Changing a nanobody against a PaaI family thioesterase

The target is a PaaI family thioesterase from Pseudooceanicola. The site lies across several beta strands and nearby loops, where charged side chains sit beside hydrophobic ones.

Target sequence: MLGGGDAEPDGAHMAEDTADTLMHPPGEGWAPVDDTGFIGHVGPLWQRQDKDGVPILAFTSDEHHRNSNGVVQGGMLMTLADRGMGRMARHEVQGPVATVSFSYDFMAAAPIGRFIELHPRIAKRTGSLLFMESVLISDGEVLGRAHGVWKKLRTVPVEGYGNKPI

The binder is a 118-residue nanobody that starts as: QVQLVESGGGLVQPGGSLRLSCVASGFTGNNLLDNWFRQAPGKEREFVAGVLKIGGSLYYADSVKGRFTVSRDDAKNTVYLQMNSLKPEDTGVYYCKRQRIFTDDYLWGQGTQVTVSS

Predicted structure:
């Protein structure tokens, strides 16, 4: 057994406390996303609108997003893209939508400690379907691109559900 | 021919200002991301500032926030970098890059030298 005793135990240095970093807004114009469940668990996420009113979604990558290669877990990037495109689709149809298909291309590694923005657009809308696209951008670099199809869901009166804004 | 041409570099004293221009011949559309990068001798090329044409989102490296401003003039197909309060650390060759954000199309300029020295 050759691994344990020769590791550099005293060379390790503790990372700074990251809890305060996650709680601070990233800057002017960004508001927290009030999400529970899965999104609240992997967040926090931040939101704003661009000059054209397009909803922009973002997060600051941190230790709980890290994968075994030391960069942001790919599923987190896909989560940001799915949520951001879905939010724009919901805004467009003024009602609930569901994801029908989703694809994501990983174009660059996403480091920890970076502010990552999701910029969605509607490529095409036909009847009840919205063909969505998006890019993830951090510090002027495109980290990835996503596309997918969202379906407008029928709106029926549902106590406590169908009348709440998102 | 489709190209990007930077201009406006030069020698300036610390604390001074320069305005760089990047004039594009062609390469138009709405889904453009225009970035400025710089490279000092012996160092890797680093991001400086950028602007997303649709929606107007602006991006700045931490080292230049508050001192540099990126902007665009769509009528002239030109992107500007206003550099104020220049420091010796800002010395390098400045490049513009334009890319379409939903495809793999991109273009680099040839660079313009900025030297901040007393």
């Amino acid at each position: 057994m050759l691994g344990g005793g020769d590791a550099e135990p005293d060379g390790a240095h503790m990372a700074e406390d990251t809890a305060d970093t996650l709680m601070h807004p990233p800057g002017e114009g960004w508001a927290p996303v009030d999400d529970t469940g899965f999104i609240g668990h992997v967040g926090p996420l931040w939101q704003r609108q661009d000059k054209d009113g397009v909803p922009i979604l973002a997060f600051t990558s941190d230790e709980h997003h890290r994968n075994s290669n030391g960069v942001v877990q790919g599923g987190m990037l896909m989560t940001l893209a799915d949520r951001g495109m879905g939010r724009m689709a919901r805004h467009e149809v003024q009602g609930p939508v569901a994801t029908v298909s989703f694809s994501y291309d990983f174009m660059a590694a996403a480091p920890i400690g970076r502010f990552i923005e999701l910029h969605p657009r509607i490529a095409k809308r036909t009847g009840s379907l919205l063909f969505m696209e998006s890019v993830l951008i951090s510090d002027g670099e495109v980290l990835g691109r996503a596309h997918g199809v969202w379906k407008k869901l029928r709106t029926v009166p549902v106590e406590g559900y169908g009348n709440k804004p998102i | 021919q489709v190209q990007l041409v930077e201009s406006g570099g030069g020698l300036v004293q610390p604390g001074g200002s320069l305005r760089l221009s990047c004039v594009a011949s062609g390469f138009t559309g709405n889904n453009l991301l225009d970035n400025w990068f710089r490279q000092a001798p012996g160092k890797e090329r680093e991001f400086v500032a950028g602007v997303l044409k649709i929606g107007g989102s602006l991006y700045y490296a931490d080292s230049v926030k508050g001192r540099f401003t990126v902007s665009r003039d769509d009528a002239k197909n030109t992107v500007y970098l206003q550099m104020n309060s220049l420091k010796p650390e800002d010395t390098g060759v400045y490049y513009c890059k334009r890319q379409r954000i939903f495809t793999d199309d991109y273009l680099w300029g040839q660079g313009t030298q900025v030297t901040v020295s007393s």

All structures here, and all judgments of whether a change strengthens, weakens or maintains binding, are computed rather than measured. Numbering is sequential along each chain, with no antibody scheme. Each mutant is made from the template, the best design so far, and compared with it.

1. Does I54S+S57N make this nanobody a weaker binder? Result: No, predicted binding is about the same, and the template stays. In CDR2, Ser54 only grazes the target's Asp50 and Asp52, as isoleucine does. Asn57 keeps serine's hydrogen bond to target Arg48 and adds one to Glu117. An extra hydrogen bond need not bring a net gain, perhaps because both partners must give up water.

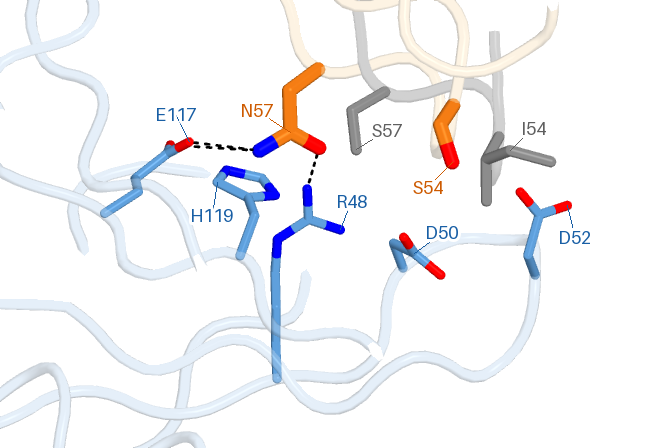
S57N and I54S near target Arg48, Asp50, Asp52 and Glu117, with old side chains gray, new ones orange and target residues blue. In every panel, a dashed line is a polar contact in that particular model; some don't hold up in repeat predictions, and the text doesn't count them.

2. Does G56S+Y59R gain or lose affinity compared with the template? Result: It loses a great deal of predicted affinity. In the template's CDR2, Gly56 brushes target Lys51, while Tyr59 hydrogen-bonds to target Glu117 and His119 and lies against Glu117, Ile137 and Gly140. The mutant cannot be placed reliably. Arginine may be a poor substitute for that broad ring, though the serine could also contribute.

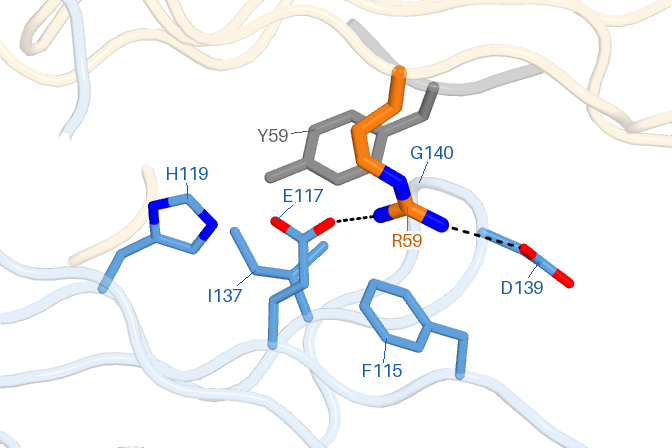
Y59R with target Glu117, His119, Ile137 and Gly140.

3. Would L33N+T103Y help or hurt the interaction? Result: Hurt, and badly, by prediction. The template's Leu33, in CDR1, rests on target Gly140, and the backbone of Thr103, in CDR3, hydrogen-bonds to target Arg145. No convincing complex emerges for the mutant. Lost hydrophobic packing or the added bulk of tyrosine could each be responsible.

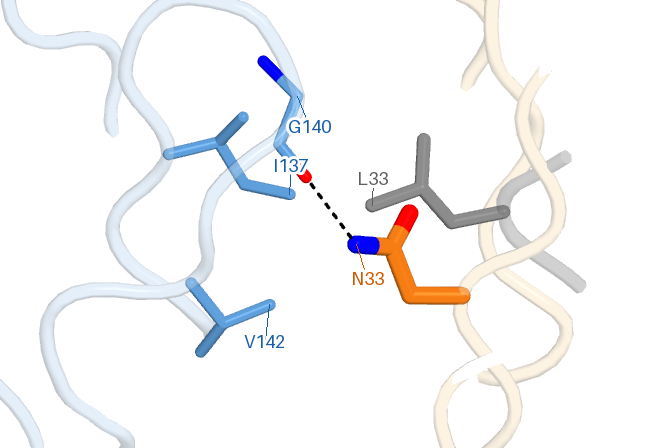
L33N with target Ile137, Gly140 and Val142.

4. Would dropping Q99N from the panel mean missing a better binder? Result: No, predicted binding declines sharply. Gln99 in CDR3 has only glancing contact with target Val142, yet shortening it by one methylene leaves the binder's placement uncertain. The contacts do not explain so large an effect.

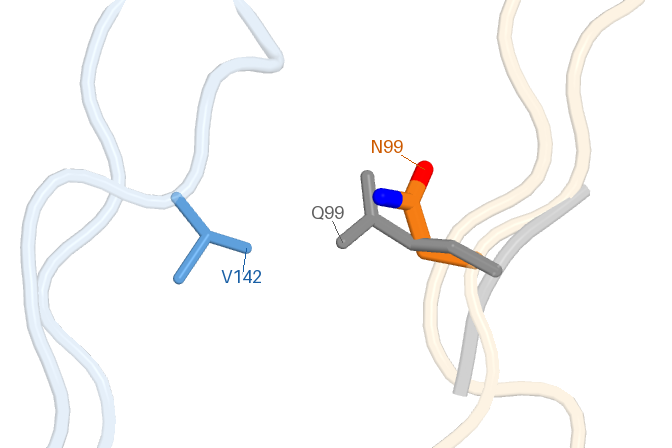
Q99N, overlaid on the template's pose, near target Val142.

5. Is L52Q likely to gain or lose affinity? Result: It is predicted to lose affinity. Leu52 in CDR2 sits against the target's His119 and Ile137. Glutamine exchanges that packing for a hydrogen bond to His119, so the loss suggests that nonpolar contact is worth more here than a new polar bond.

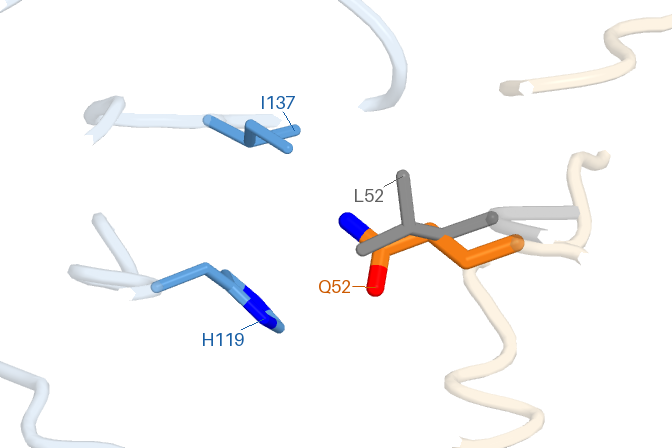
L52Q with target His119 and Ile137.

6. Does G55L+Y59D weaken binding? Result: Yes, modelled binding is far weaker. The backbone of the template's Gly55, in CDR2, hydrogen-bonds to target Asp52 and to the backbone of Lys51. The mutant, which also lacks the Tyr59 ring, has no dependable bound arrangement. Aspartate might be repelled by target Glu117. Both replacements of Tyr59 fare poorly, but neither is tested alone.

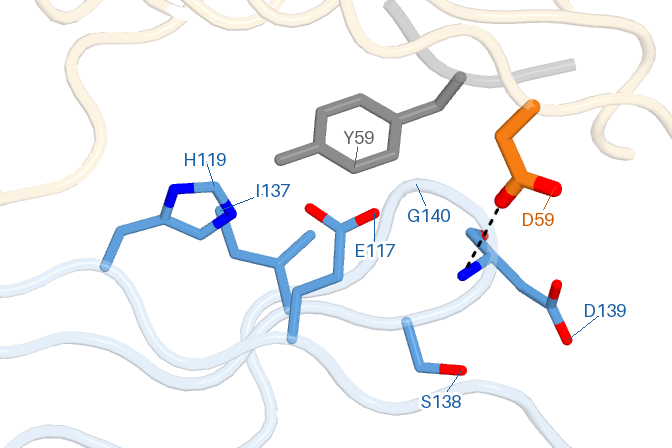
Y59D with target Glu117, His119, Ile137 and Asp139.

7. Does T103Q gain or lose affinity relative to the template? Result: It loses computed affinity. This CDR3 position makes the same backbone hydrogen bond to target Arg145 before and after, so the contacts offer no explanation. Possibly the branched threonine supports the loop's shape better than glutamine or the earlier tyrosine.

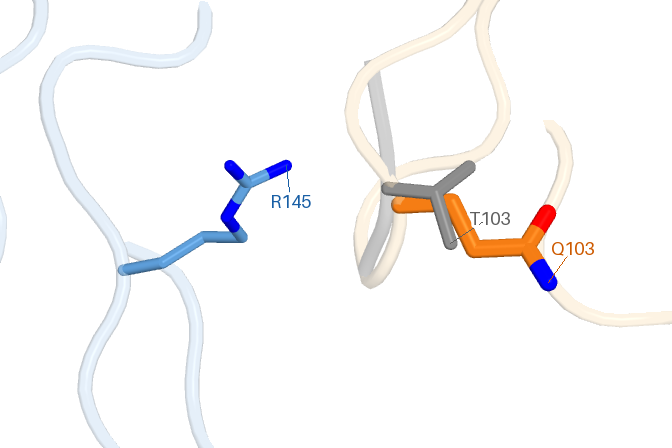
T103Q beside target Arg145.

8. Would N30D+F102W help or hurt? Result: It is predicted to help, and this mutant becomes the template. Position 30 in CDR1 makes no lasting target contact either way. In CDR3, Trp102 covers the same target residues as phenylalanine: Arg121, Glu133, Ser134 and Val135. Its neighbor Ile101 gains a backbone hydrogen bond to target Arg145 but loses its packing against Val135. The larger ring may fill this patch better, although the two changes cannot be credited separately.

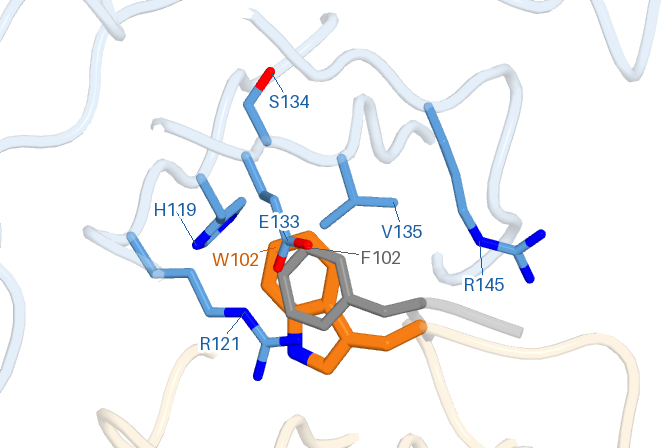
F102W with target Arg121, Glu133, Ser134 and Val135.

9. If we set N35F+G56P aside, do we miss a better binder? Result: No, expected binding falls steeply. Asn35 in the template's CDR1 nestles against target Gly140 and hydrogen-bonds to its backbone. The mutant finds no clear position on the target. Phenylalanine's side chain cannot make that bond, and proline may distort CDR2, so either change could be at fault.

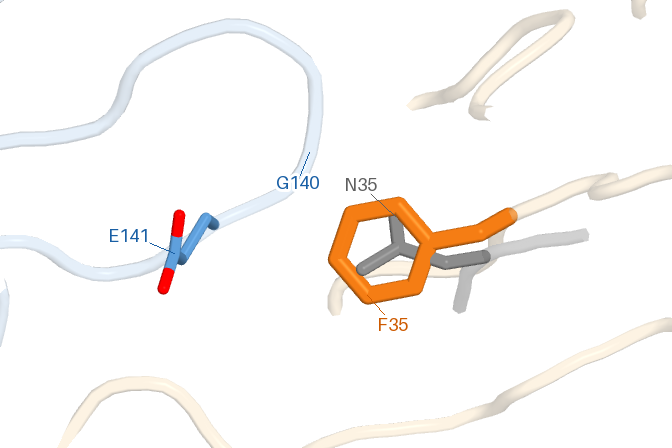
N35F near target Gly140 and Glu141.

10. Should we expect Q99F+D104E to gain or lose affinity? Result: A large loss is predicted. In the template's CDR3, Asp104 forms a salt bridge with target Arg145, and Gln99 skims Val142. Glutamate preserves the charge, yet no trustworthy complex results. Together with Q99N, this suggests that position 99 is sensitive, without clearing the longer acid of blame.

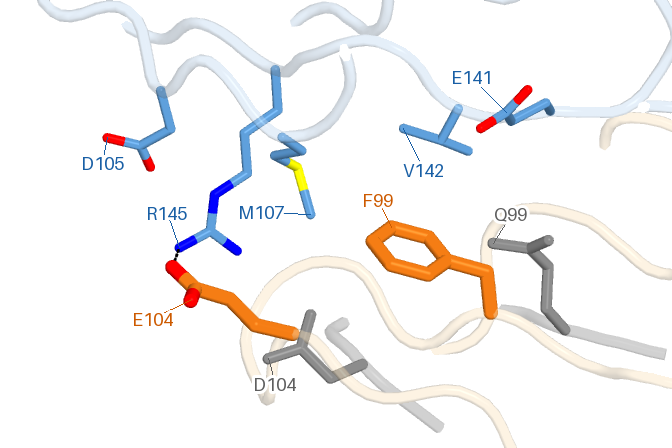
D104E and Q99F with target Met107, Val142 and Arg145.

11. Does G55R make a weaker binder? Result: Yes, weaker by prediction. Arg55 forms a salt bridge with target Asp50, presses against Asp50, Ile56 and His119, and hydrogen-bonds to the backbone of Pro120. However, glycine's backbone bonds to target Lys51 and Asp52 disappear. Glycine may allow a CDR2 shape that larger residues strain, at a cost the new contacts do not repay.

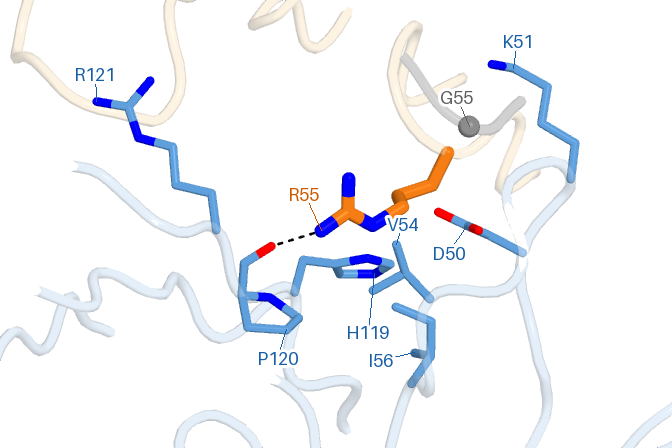
G55R among target Asp50, Ile56, His119 and Pro120.

12. Does L52F+G55V raise or lower affinity? Result: It greatly lowers predicted affinity. The changes replace two CDR2 residues, the leucine beside target His119 and the glycine bonded to target Lys51 and Asp52, and the mutant's binding geometry is unresolved. Losing glycine is a plausible cause, given G55R, and phenylalanine may also crowd its site.

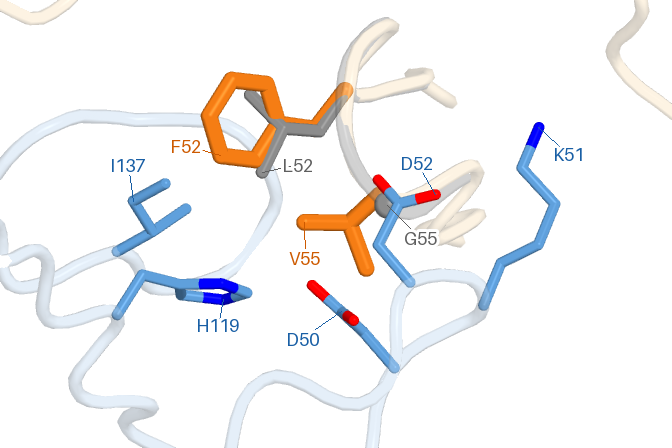
G55V and L52F, overlaid on the template's pose, with target Lys51, Asp52, His119 and Ile137.

13. Would N31D help or hurt the interaction? Result: Help, according to the prediction, so it joins N30D+F102W in the template. Neither asparagine nor aspartate at this CDR1 position touches the target consistently, although the binder's Ile101 regains its packing against target Val135. Direct contacts at position 31 cannot explain the gain; an effect on loop shape or longer-range electrostatics is possible.

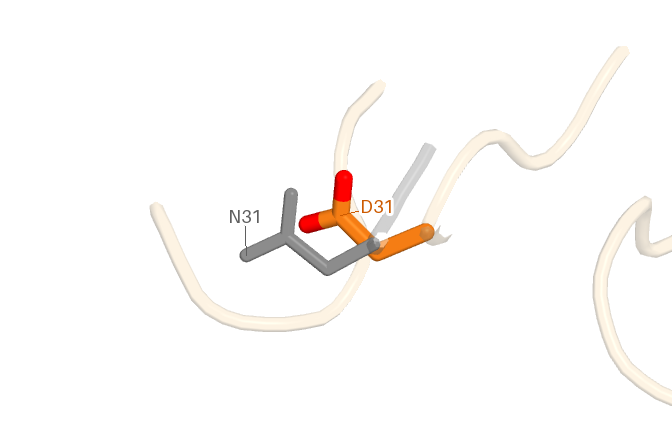
N31D, with no target residue near enough to draw.

14. Would leaving out L52D+I101E cost us a better binder? Result: No, computed binding is much worse. In this template, Leu52 leans on target His119, while Ile101 contacts target Val135 and bonds through its backbone to Arg145. The mutant cannot be positioned with confidence. Putting charges where hydrophobic side chains pack is probably costly, in keeping with L52Q.

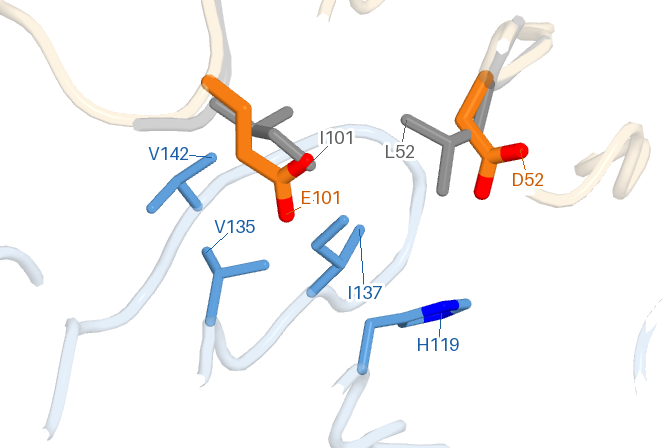
I101E and L52D, overlaid on the template's pose, with target His119, Val135, Ile137 and Val142.

15. Is I54P+D104L likely to gain or lose affinity? Result: It is predicted to gain, and it becomes the template. Pro54, like isoleucine, scarcely meets the target. Leu104 gives up aspartate's salt bridge and instead packs against target Met107, Val142 and Arg145. The binder shifts: its Gly55 backbone now bonds to target Arg48 in place of Lys51 and Asp52, its framework Asp62 gains a salt bridge with target Arg114, and its Tyr59 loses the bond to target His119. Leucine plausibly suits this partly hydrophobic patch, but proline and the shift may also contribute.

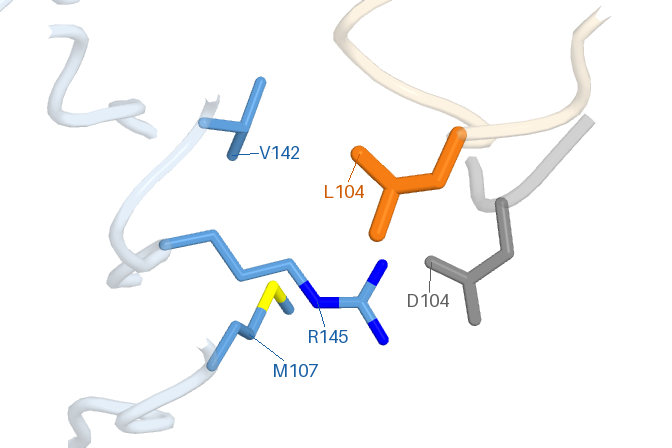
D104L with target Met107, Val142 and Arg145.

The best design carries N30D+N31D+I54P+F102W+D104L. It is predicted to bind far better than the starting nanobody, with a confidently modelled interface.

Final sequence: QVQLVESGGGLVQPGGSLRLSCVASGFTGDDLLDNWFRQAPGKEREFVAGVLKPGGSLYYADSVKGRFTVSRDDAKNTVYLQMNSLKPEDTGVYYCKRQRIWTLDYLWGQGTQVTVSS

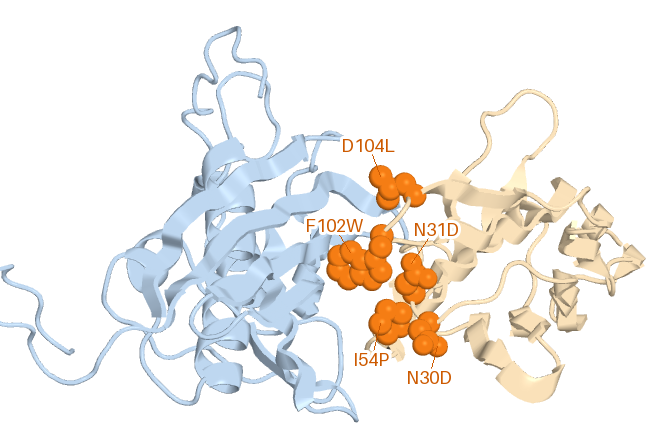
The final complex, with the target pale blue, the binder pale orange and side chains that differ from the start as orange spheres.

So what does this target want from a binder? The predictions favor hydrophobic and aromatic coverage: Leu52 on target His119 and Ile137, Ile101 on target Val135, Trp102 across target Arg121 and Glu133 through Val135, and Leu104 on target Met107, Val142 and Arg145. Around the target's Gly140, the favored design keeps Leu33, Phe47, a hydrogen-bonding Asn35 and Tyr59, which also bonds to target Glu117. Polar support comes from Ser57, bonded to target Arg48 and Glu117, and Asp62, paired with target Arg114.

Within the binder, the predictions also favor Asp31, Gly55, Gln99 and Thr103, each supported by a single change, whereas Asp30, Pro54, Trp102 and Leu104 are supported only in pairs. They argue against a polar residue at 52 or a bulky one at 55 and, less certainly, against charges at 59 and 101. Added hydrogen bonds or salt bridges alone are no guarantee of better predicted binding.